The target was FMN reductase (NADH) RutF from Alphaproteobacteria.

Target sequence: MSLRDEFIHAMSRAAATVSVVTTDGPAGRAGITVSAMTSVSADGDAPTILVCINKGASAAEPILRNGRFAVNVLCEDQQNEADIFAGRTDVEDRFADVPWDVLETGAPVLRGLAGFDCDLASADLVGTHHVIIGAVRAVRVREEGAPLIYGMRSYLKTERA

Starting binder sequence: NLKLSSRQGLDGAYFLIFVAAKFSGKMLGFSLRRKVLEELKKTGDAEEFYEIARRLLREFYKNLSEEEIEEIIEEAREYLKSQ

A model of the two together, with the target as the first chain:
């Protein structure tokens, strides 16, 4: 078994929140489901968040060219949204079937557990993925609900300890 | 001339940054993009937007000719008309 295969297997064992990265602007409206998301810093000129996006994804170029995007942490009841933006459904307009609005940048913000409305701060291509830093301009939080979690090749349920 | 809504000013500013990067071959760093966004989103008048945009392009994109700057402004004008 190659190191690549071992890596993919090992990563599948780690559970992660499911997020959707959304954008709109001169390069078009697009969105993509991601699990590679983390905060970077709450301090400095603006809070920062990091996402990784496959360079071959149709949303990659719009996210980079529009220079603005939202990171939408999904609620546990939003598997349908996760599947839509992962390309697992046959919908033509991914945004027609989900509620969204805008905060400050003009990027679509979904009705998730938490939304981070960002300016593009930096992007670096690392292998097959863009490592993208967003500078947060506004946030929206749903005070009730649990995050959507994916791991072990399935959506998982969570309980508070 | 034309009044710009706050949203049109914001979208115009993002568009200007996008087109300028296309002409110059380089995207502005975050601090400079933020400054451009803050200056342009406050304009309520299209001619004021274009005058400020020209100044910012000259200041931040030293490699652009006056012809290229006017091409960028014309693209922004067409974009804002379509909004």
């Amino acid at each position: 078994m190659s190191l690549r295969d071992e890596f993919i297997h090992a990563m599948s064992r780690a559970a992660a929140t499911v997020s959707v990265v959304t954008t709109d602007g001169p390069a078009g409206r697009a969105g993509i489901t991601v699990s590679a998301m983390t905060s970077v810093s709450a301090d400095g000129d603006a809070p920062t968040i990091l996402v990784c996006i496959n360079k071959g994804a149709s949303a990659a170029e719009p996210i980079l060219r529009n220079g603005r995007f939202a990171v939408n942490v999904l609620c546990e009841d939003q598997q349908n949204e996760a599947d839509i933006f992962a390309g697992r459904t046959d919908v033509e307009d991914r945004f027609a079937d989900v509620p969204w609005d805008v905060l400050e940048t003009g990027a679509p913000v979904l009705r998730g557990l938490a939304g981070f409305d960002c300016d593009l701060a930096s992007a670096d291509l690392v292998g097959t993925h863009h490592v993208i830093i967003g500078a947060v301009r506004a946030v929206r939080v749903r005070e009730e609900g649990a995050p959507l979690i994916y791991g072990m090749r399935s959506y998982l349920k969570t309980e508070r300890a | 001339n034309l009044k710009l809504s706050s949203r049109q000013g914001l979208d115009g500013a993002y568009f200007l940054i996008f087109v300028a990067a296309k002409f110059s071959g380089k995207m502005l760093g975050f601090s400079l993009r933020r400054k451009v966004l803050e200056e342009l989103k406050k304009t309520g008048d299209a001619e004021e937007f274009y005058e400020i945009a020209r100044r910012l392009l000259r200041e931040f994109y030293k490699n652009l000719s006056e012809e290229e700057i006017e091409e960028i402004i014309e693209e922004a004008r067409e974009y804002l008309k379509s909004q």

All structures and binding outcomes here were computed, and none was checked by experiment.

## Mutant 1: Leu56

The first substitution was leucine 56 to phenylalanine, in the binder's third helix, where leucine made no steady target contact. Against the starting design, predicted binding was judged far better, and this became the working design.

Phe56 made no steady contact either, but binder Phe30 gained packing on target Asp119, and binder Glu38 formed a salt bridge with target Arg137. The larger side chain may have acted indirectly, settling the second helix.

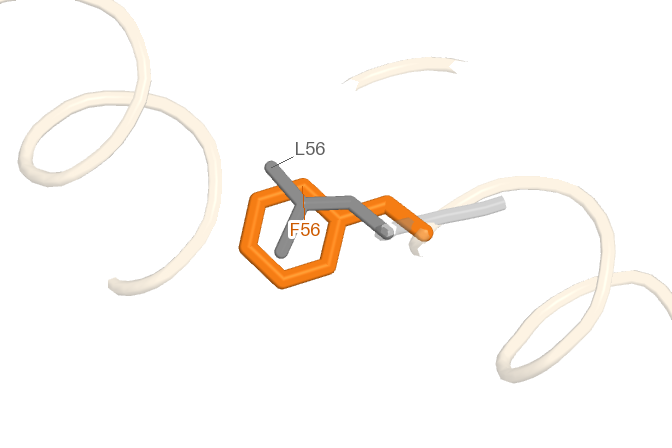
Leucine 56 (gray) to phenylalanine (orange), with no target residue (blue in these close-ups) near enough to draw. Throughout, dashed lines are the polar contacts of just the one model drawn; some don't hold up in repeat predictions, and the text doesn't count them.

## Mutant 2: Arg7 and Asp11

Arginine 7 to methionine and aspartate 11 to serine changed the first helix. Arg7 had hydrogen-bonded to the backbone of target Glu104, and Asp11 had paired with target Arg68. Set against the working design, this was a far weaker predicted binder.

No reliable placement emerged, perhaps because two polar anchors went at once.

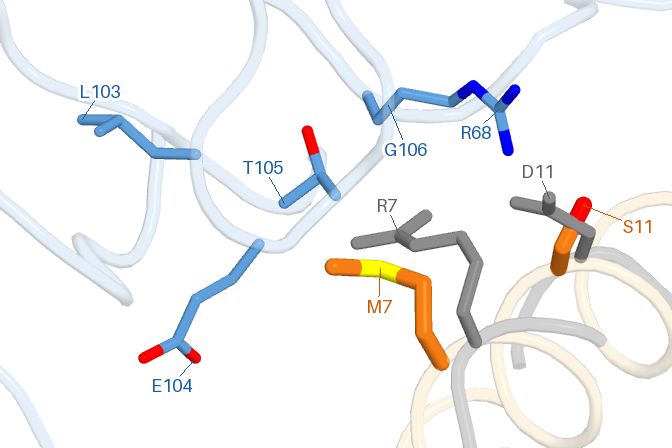
Arginine 7 to methionine and aspartate 11 to serine, near target Arg68 and Glu104.

## Mutant 3: Phe30 and Glu38

In the second helix, phenylalanine 30 to glutamine accompanied glutamate 38 to methionine. Phe30 had covered target Asp119, Leu120, Ala121 and Ala135, while Glu38 had paired with Arg137. On evaluation, the mutant was predicted to bind more weakly than the working design.

The binder shifted, Gln30 kept only Ala121, and Met38 had no lasting partner. Reduced packing, the lost salt bridge or both could have been responsible.

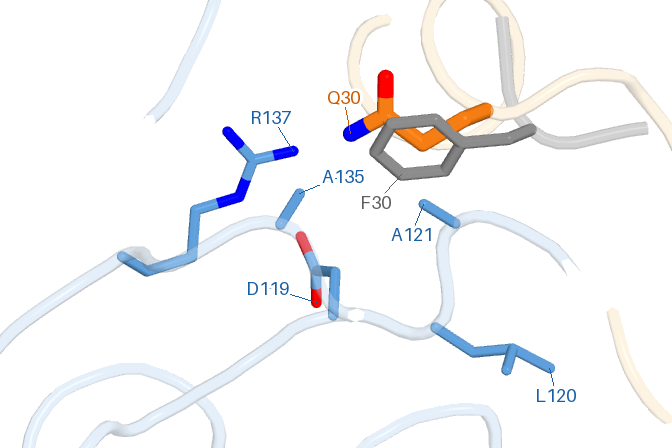
Phenylalanine 30 to glutamine, beside target Ala121 and Ala135.

## Mutant 4: Arg7

Arginine 7 to leucine altered the side chain that had reached the backbone of target Glu104. The modelled grip on the target was greatly loosened.

The binder's position became uncertain. Leucine, like methionine earlier, could not donate a side-chain hydrogen bond, suggesting that arginine's long, polar reach mattered.

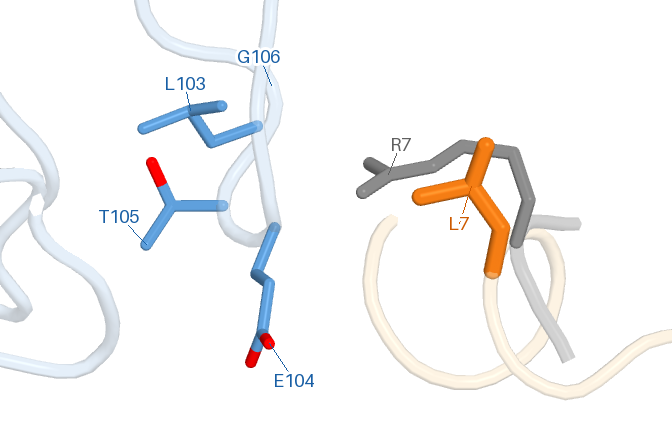
Arginine 7 to leucine, by the target's Leu103 to Gly106 loop.

## Mutant 5: Phe18

Phenylalanine 18 to histidine changed a first-helix ring that had rested on target Pro26, Ala27 and Arg65. The prediction marked this as a much worse binder than the working design.

His18 retained Pro26 and Arg65, even hydrogen-bonding to the latter, but lost Ala27. Binder Arg34 also lost its salt bridge with target Asp45. The new hydrogen bond apparently could not replace a larger, nonpolar ring.

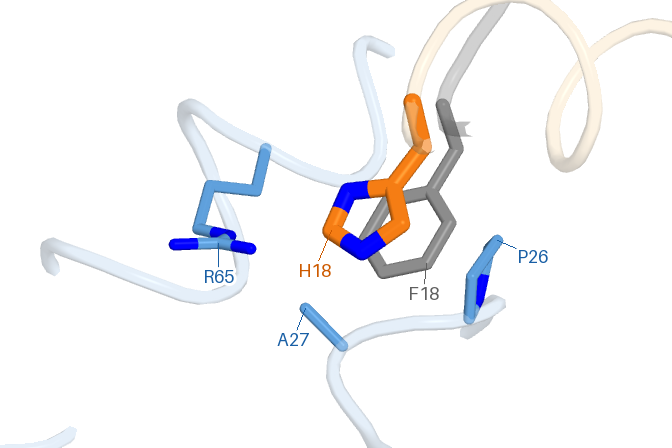
Phenylalanine 18 to histidine, with target Pro26, Ala27 and Arg65.

## Mutant 6: Phe18 and Phe30

Phenylalanine 18 to tryptophan and phenylalanine 30 to arginine replaced the rings on the target's Pro26 and Ala121 patches, respectively. With these swapped in, the binder ended up weaker in prediction.

It shifted, leaving Trp18 on Arg65 alone. Arg30 touched Ala135 and paired with target Asp45, which binder Arg34 released. Both patches lost coverage, a plausible cost that could not be assigned to either substitution.

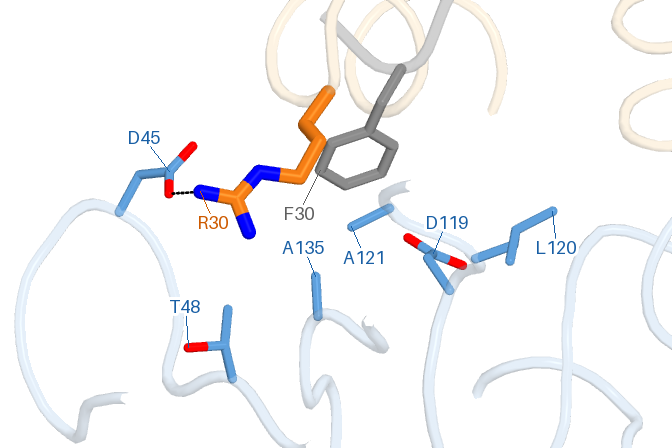
Phenylalanine 30 to arginine, near target Asp45 and Ala135.

## Mutant 7: Asp11 and Arg33

Aspartate 11 to glutamate lengthened the partner of target Arg68. Arginine 33 to glutamate reversed the charge of a second-helix residue that had hydrogen-bonded to target Leu120's backbone. Against the working design, predicted binding was judged far worse.

No dependable complex was found. Glutamate could not donate to a backbone carbonyl, making position 33 a suspect, though the longer acid at 11 might also have fitted poorly.

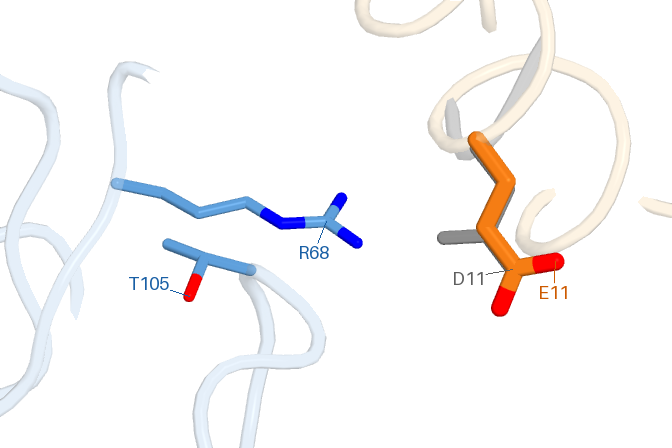
Aspartate 11 to glutamate, overlaid on the earlier pose near target Arg68.

## Mutant 8: Tyr14

Tyrosine 14 to glutamate changed a first-helix residue that had packed against target Arg68 and Thr105 and hydrogen-bonded to Asp119. Compared with the working design, this was a far weaker modelled binder.

Its placement was unresolved. Glutamate lacked the ring and would have brought negative charge near Asp119, probably spoiling both roles.

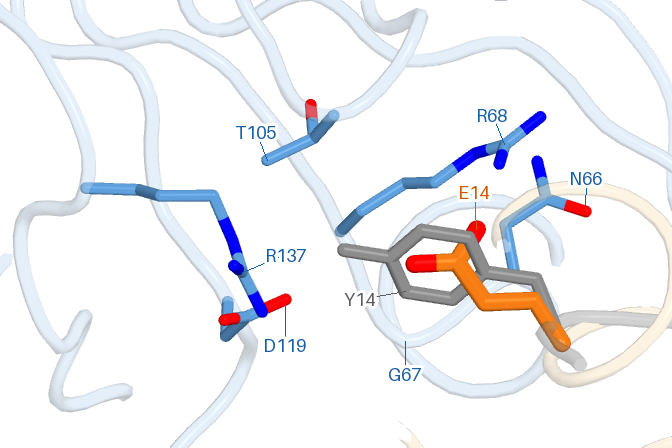
Tyrosine 14 to glutamate, overlaid on the earlier pose near target Arg68, Thr105 and Asp119.

## Mutant 9: Phe30 and Arg33

Phenylalanine 30 to methionine and arginine 33 to asparagine changed two residues that had met the target strand around Leu120, through packing and a backbone hydrogen bond, respectively. The mutant was predicted to bind much more weakly.

No convincing arrangement appeared. Methionine lacked a flat face and asparagine was short, so either could have weakened the hold on this strand.

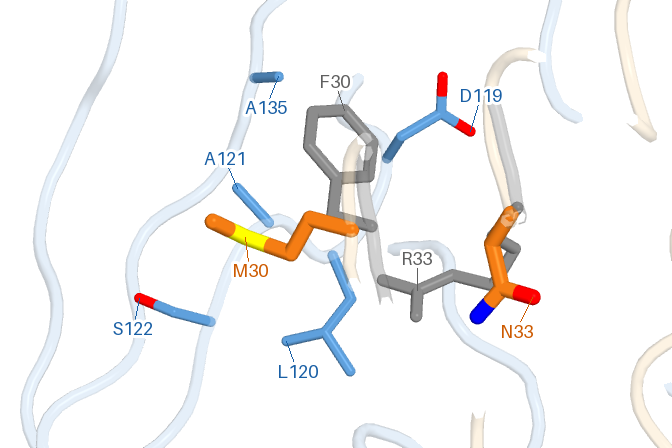
Phenylalanine 30 to methionine and arginine 33 to asparagine, overlaid on the earlier pose near target Leu120 and Ala121.

## Mutant 10: Met27 and Leu37

The binder was altered by methionine 27 to threonine, in a loop, and leucine 37 to tyrosine, in the second helix. Met27 had leaned on target Arg65, while Leu37 had only grazed Asp119 and Arg137. The predicted grip tightened greatly, and both substitutions entered the working design.

Thr27 made no steady contact, whereas Tyr37 packed against Asp119. Binder Tyr14 now also hydrogen-bonded to target Arg137, and binder Arg33 to the backbone of Ala121. Tyrosine may have filled a gap, although neither substitution was tried alone.

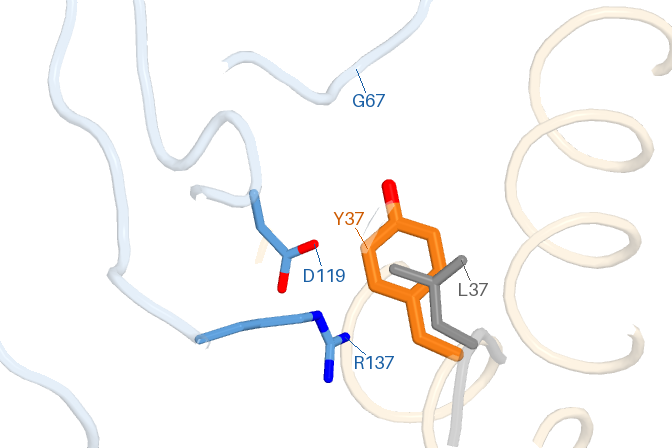
Leucine 37 to tyrosine, beside target Asp119 and Arg137.

## Mutant 11: Phe18 and Phe30

Phenylalanine 18 to glutamate and phenylalanine 30 to arginine put charges where rings had covered target Pro26, Ala27 and Arg65, and Asp119, Ala121 and Ala135, respectively. The computed verdict was a far worse binder than the new working design.

No trustworthy binding position remained. Charged groups probably suited these proline and alanine surfaces poorly.

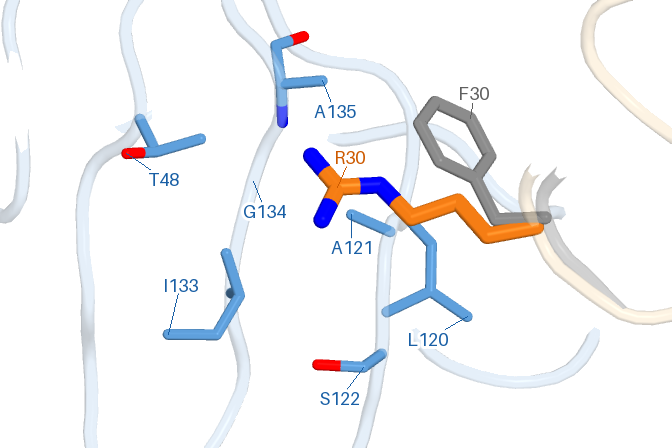
Phenylalanine 30 to arginine, overlaid on the earlier pose near target Ala121 and Ala135.

## Mutant 12: Tyr14

Tyrosine 14 to arginine replaced the residue linking target Arg68, Thr105, Asp119 and Arg137. With arginine swapped in, predicted binding ended up far weaker.

The complex could not be modelled with confidence. Arginine might have paired with Asp119, but would have faced two target arginines. Neither charge had worked here, suggesting a need for the neutral ring and its hydroxyl.

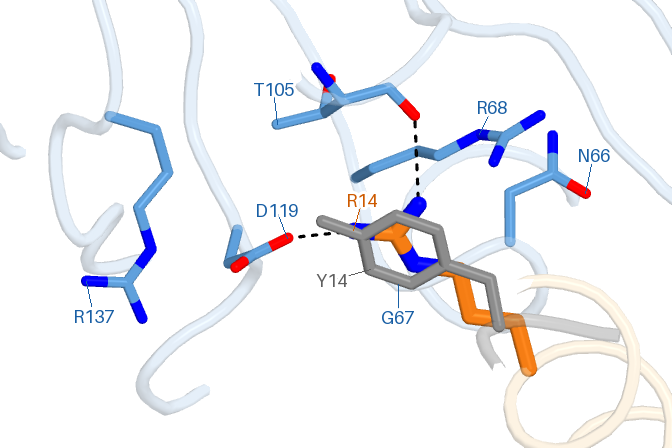
Tyrosine 14 to arginine, among target Arg68, Asp119 and Arg137.

## Mutant 13: Tyr14 and Phe30

Tyrosine 14 to glutamate and phenylalanine 30 to methionine changed two aromatic neighbours of target Asp119, which had also touched Arg68 and Ala121, respectively. Against the working design, modelled binding was judged far worse.

The binder sat differently. Glu14 merely brushed target Arg65, while Met30 packed on Gly67 and made a backbone-to-backbone hydrogen bond with Leu120. Given mutant 8, losing the tyrosine may have been enough.

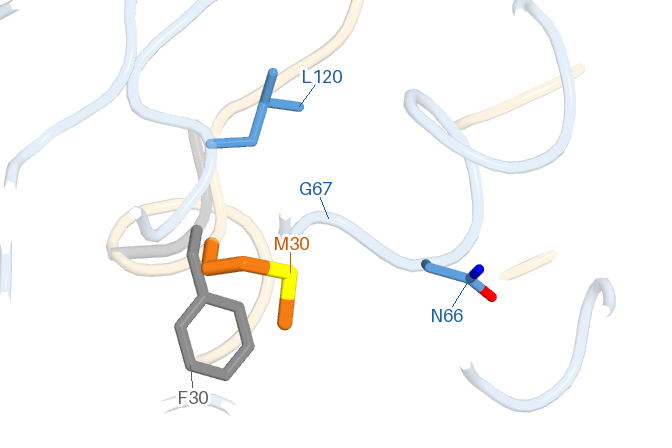
Phenylalanine 30 to methionine near target Gly67 and Leu120, with the old binder overlaid on the new pose.

## Mutant 14: Leu10 and Phe30

Leucine 10 to arginine, in the first helix, joined phenylalanine 30 to methionine. Leu10 had packed against target Arg137, and Phe30 against Asp119, Ala121 and Ala135. Set against the working design, this was a much weaker predicted binder.

Arg10 touched target Thr105 and Gly106 but lay near the like-charged Arg68. Met30 kept only Ala121, and binder Tyr14 lost its hydrogen bond to Arg137. Repulsion and thinner packing may both have contributed.

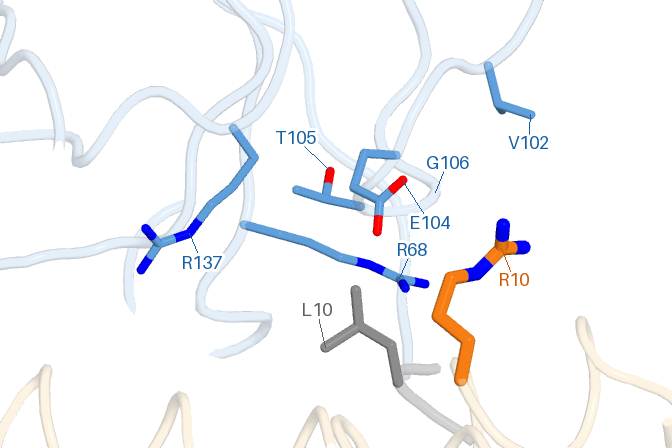
Leucine 10 to arginine, near target Arg68, Thr105 and Arg137.

## Mutant 15: Leu10

Leucine 10 to lysine changed only the residue resting on target Arg137. This mutant was predicted to bind far more weakly than the working design.

It found no reliable position. As with arginine, a positive charge was probably unwelcome near target Arg68 and Arg137.

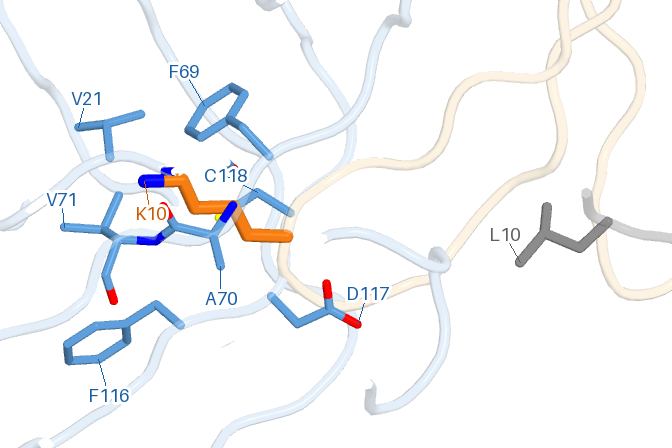
Leucine 10 to lysine, overlaid on the earlier pose, with target Phe69, Phe116 and Asp117 drawn.

## Mutant 16: Arg33

Arginine 33 to methionine altered the residue hydrogen-bonded to the backbone of target Leu120 and Ala121. The computed grip loosened sharply.

No credible placement was obtained. Methionine offered length without hydrogen-bond donors. Together with the glutamate and asparagine mutants, this suggested that both were needed.

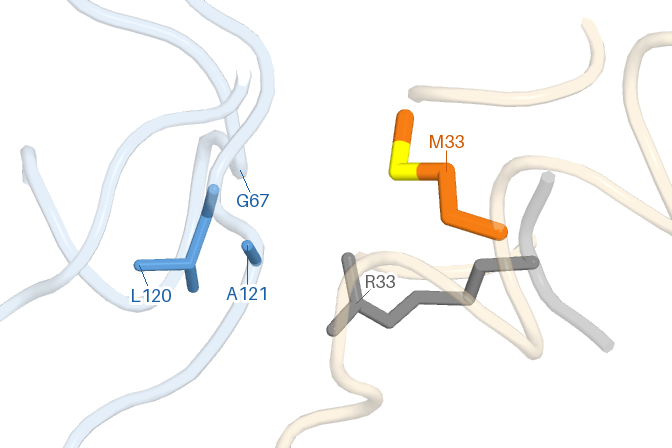
Arginine 33 to methionine, beside target Leu120 and Ala121.

## Mutant 17: Arg34 and Tyr79

Arginine 34 to asparagine, in the second helix, accompanied tyrosine 79 to glutamine, in the fourth. Arg34 had formed a salt bridge with target Asp45, while Tyr79 had scarcely reached Arg68. The prediction indicated a far worse binder.

The binding arrangement was uncertain. Losing the salt bridge was one plausible cause, though Tyr79 might have supported the binder's own fold.

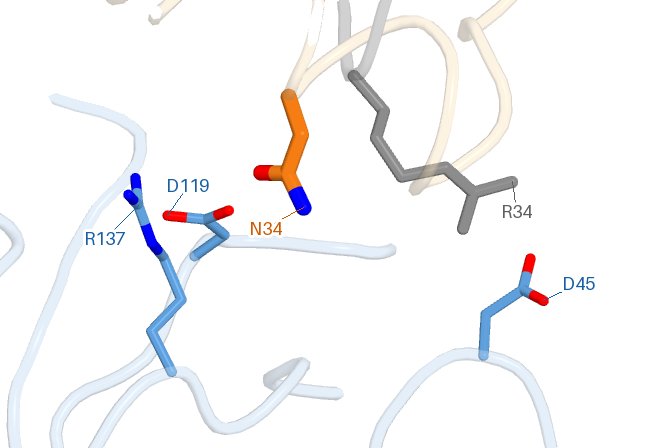
Arginine 34 to asparagine, near target Asp45, Asp119 and Arg137.

## What the predictions favored

The best design was mutant 10, carrying leucine 56 to phenylalanine, methionine 27 to threonine and leucine 37 to tyrosine. Its interface was confidently modelled, and its predicted binding far exceeded the starting design's.

Final binder sequence: NLKLSSRQGLDGAYFLIFVAAKFSGKTLGFSLRRKVYEELKKTGDAEEFYEIARRFLREFYKNLSEEEIEEIIEEAREYLKSQ

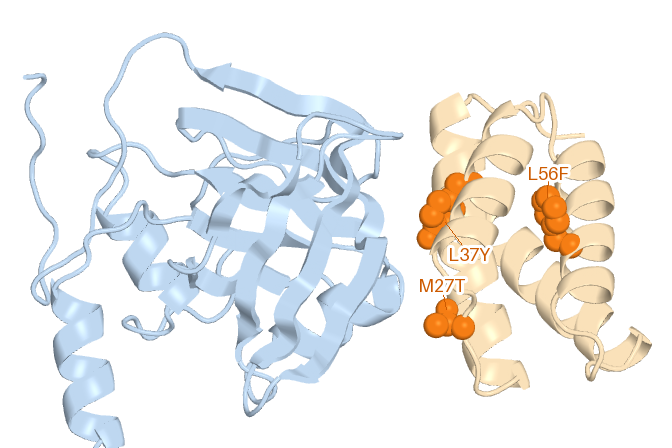
The final complex, with the target pale blue, the binder pale orange and substituted side chains as orange spheres.

The binder's first two helices carried the interface, apparently helped from behind by Phe56. The predictions favored aromatic side chains: Tyr14 between target Arg68, Asp119 and Arg137, Phe18 on Pro26 and Ala27, Phe30 on Ala121 and Ala135, and Tyr37 on Asp119. They also favored nonpolar Leu10, arginine at 7, and Arg33 for reaching the target's backbone. Binder Asp11, Arg34 and Glu38 supplied salt bridges to target Arg68, Asp45 and Arg137, respectively. Those three, like Phe30 and Tyr37, were never tested singly, so their individual worth was less certain.

The changes to avoid, by these predictions, were positive charge at position 10, either charge at 14, polar replacements for the interface phenylalanines, and nonpolar replacements for Arg7 or Arg33.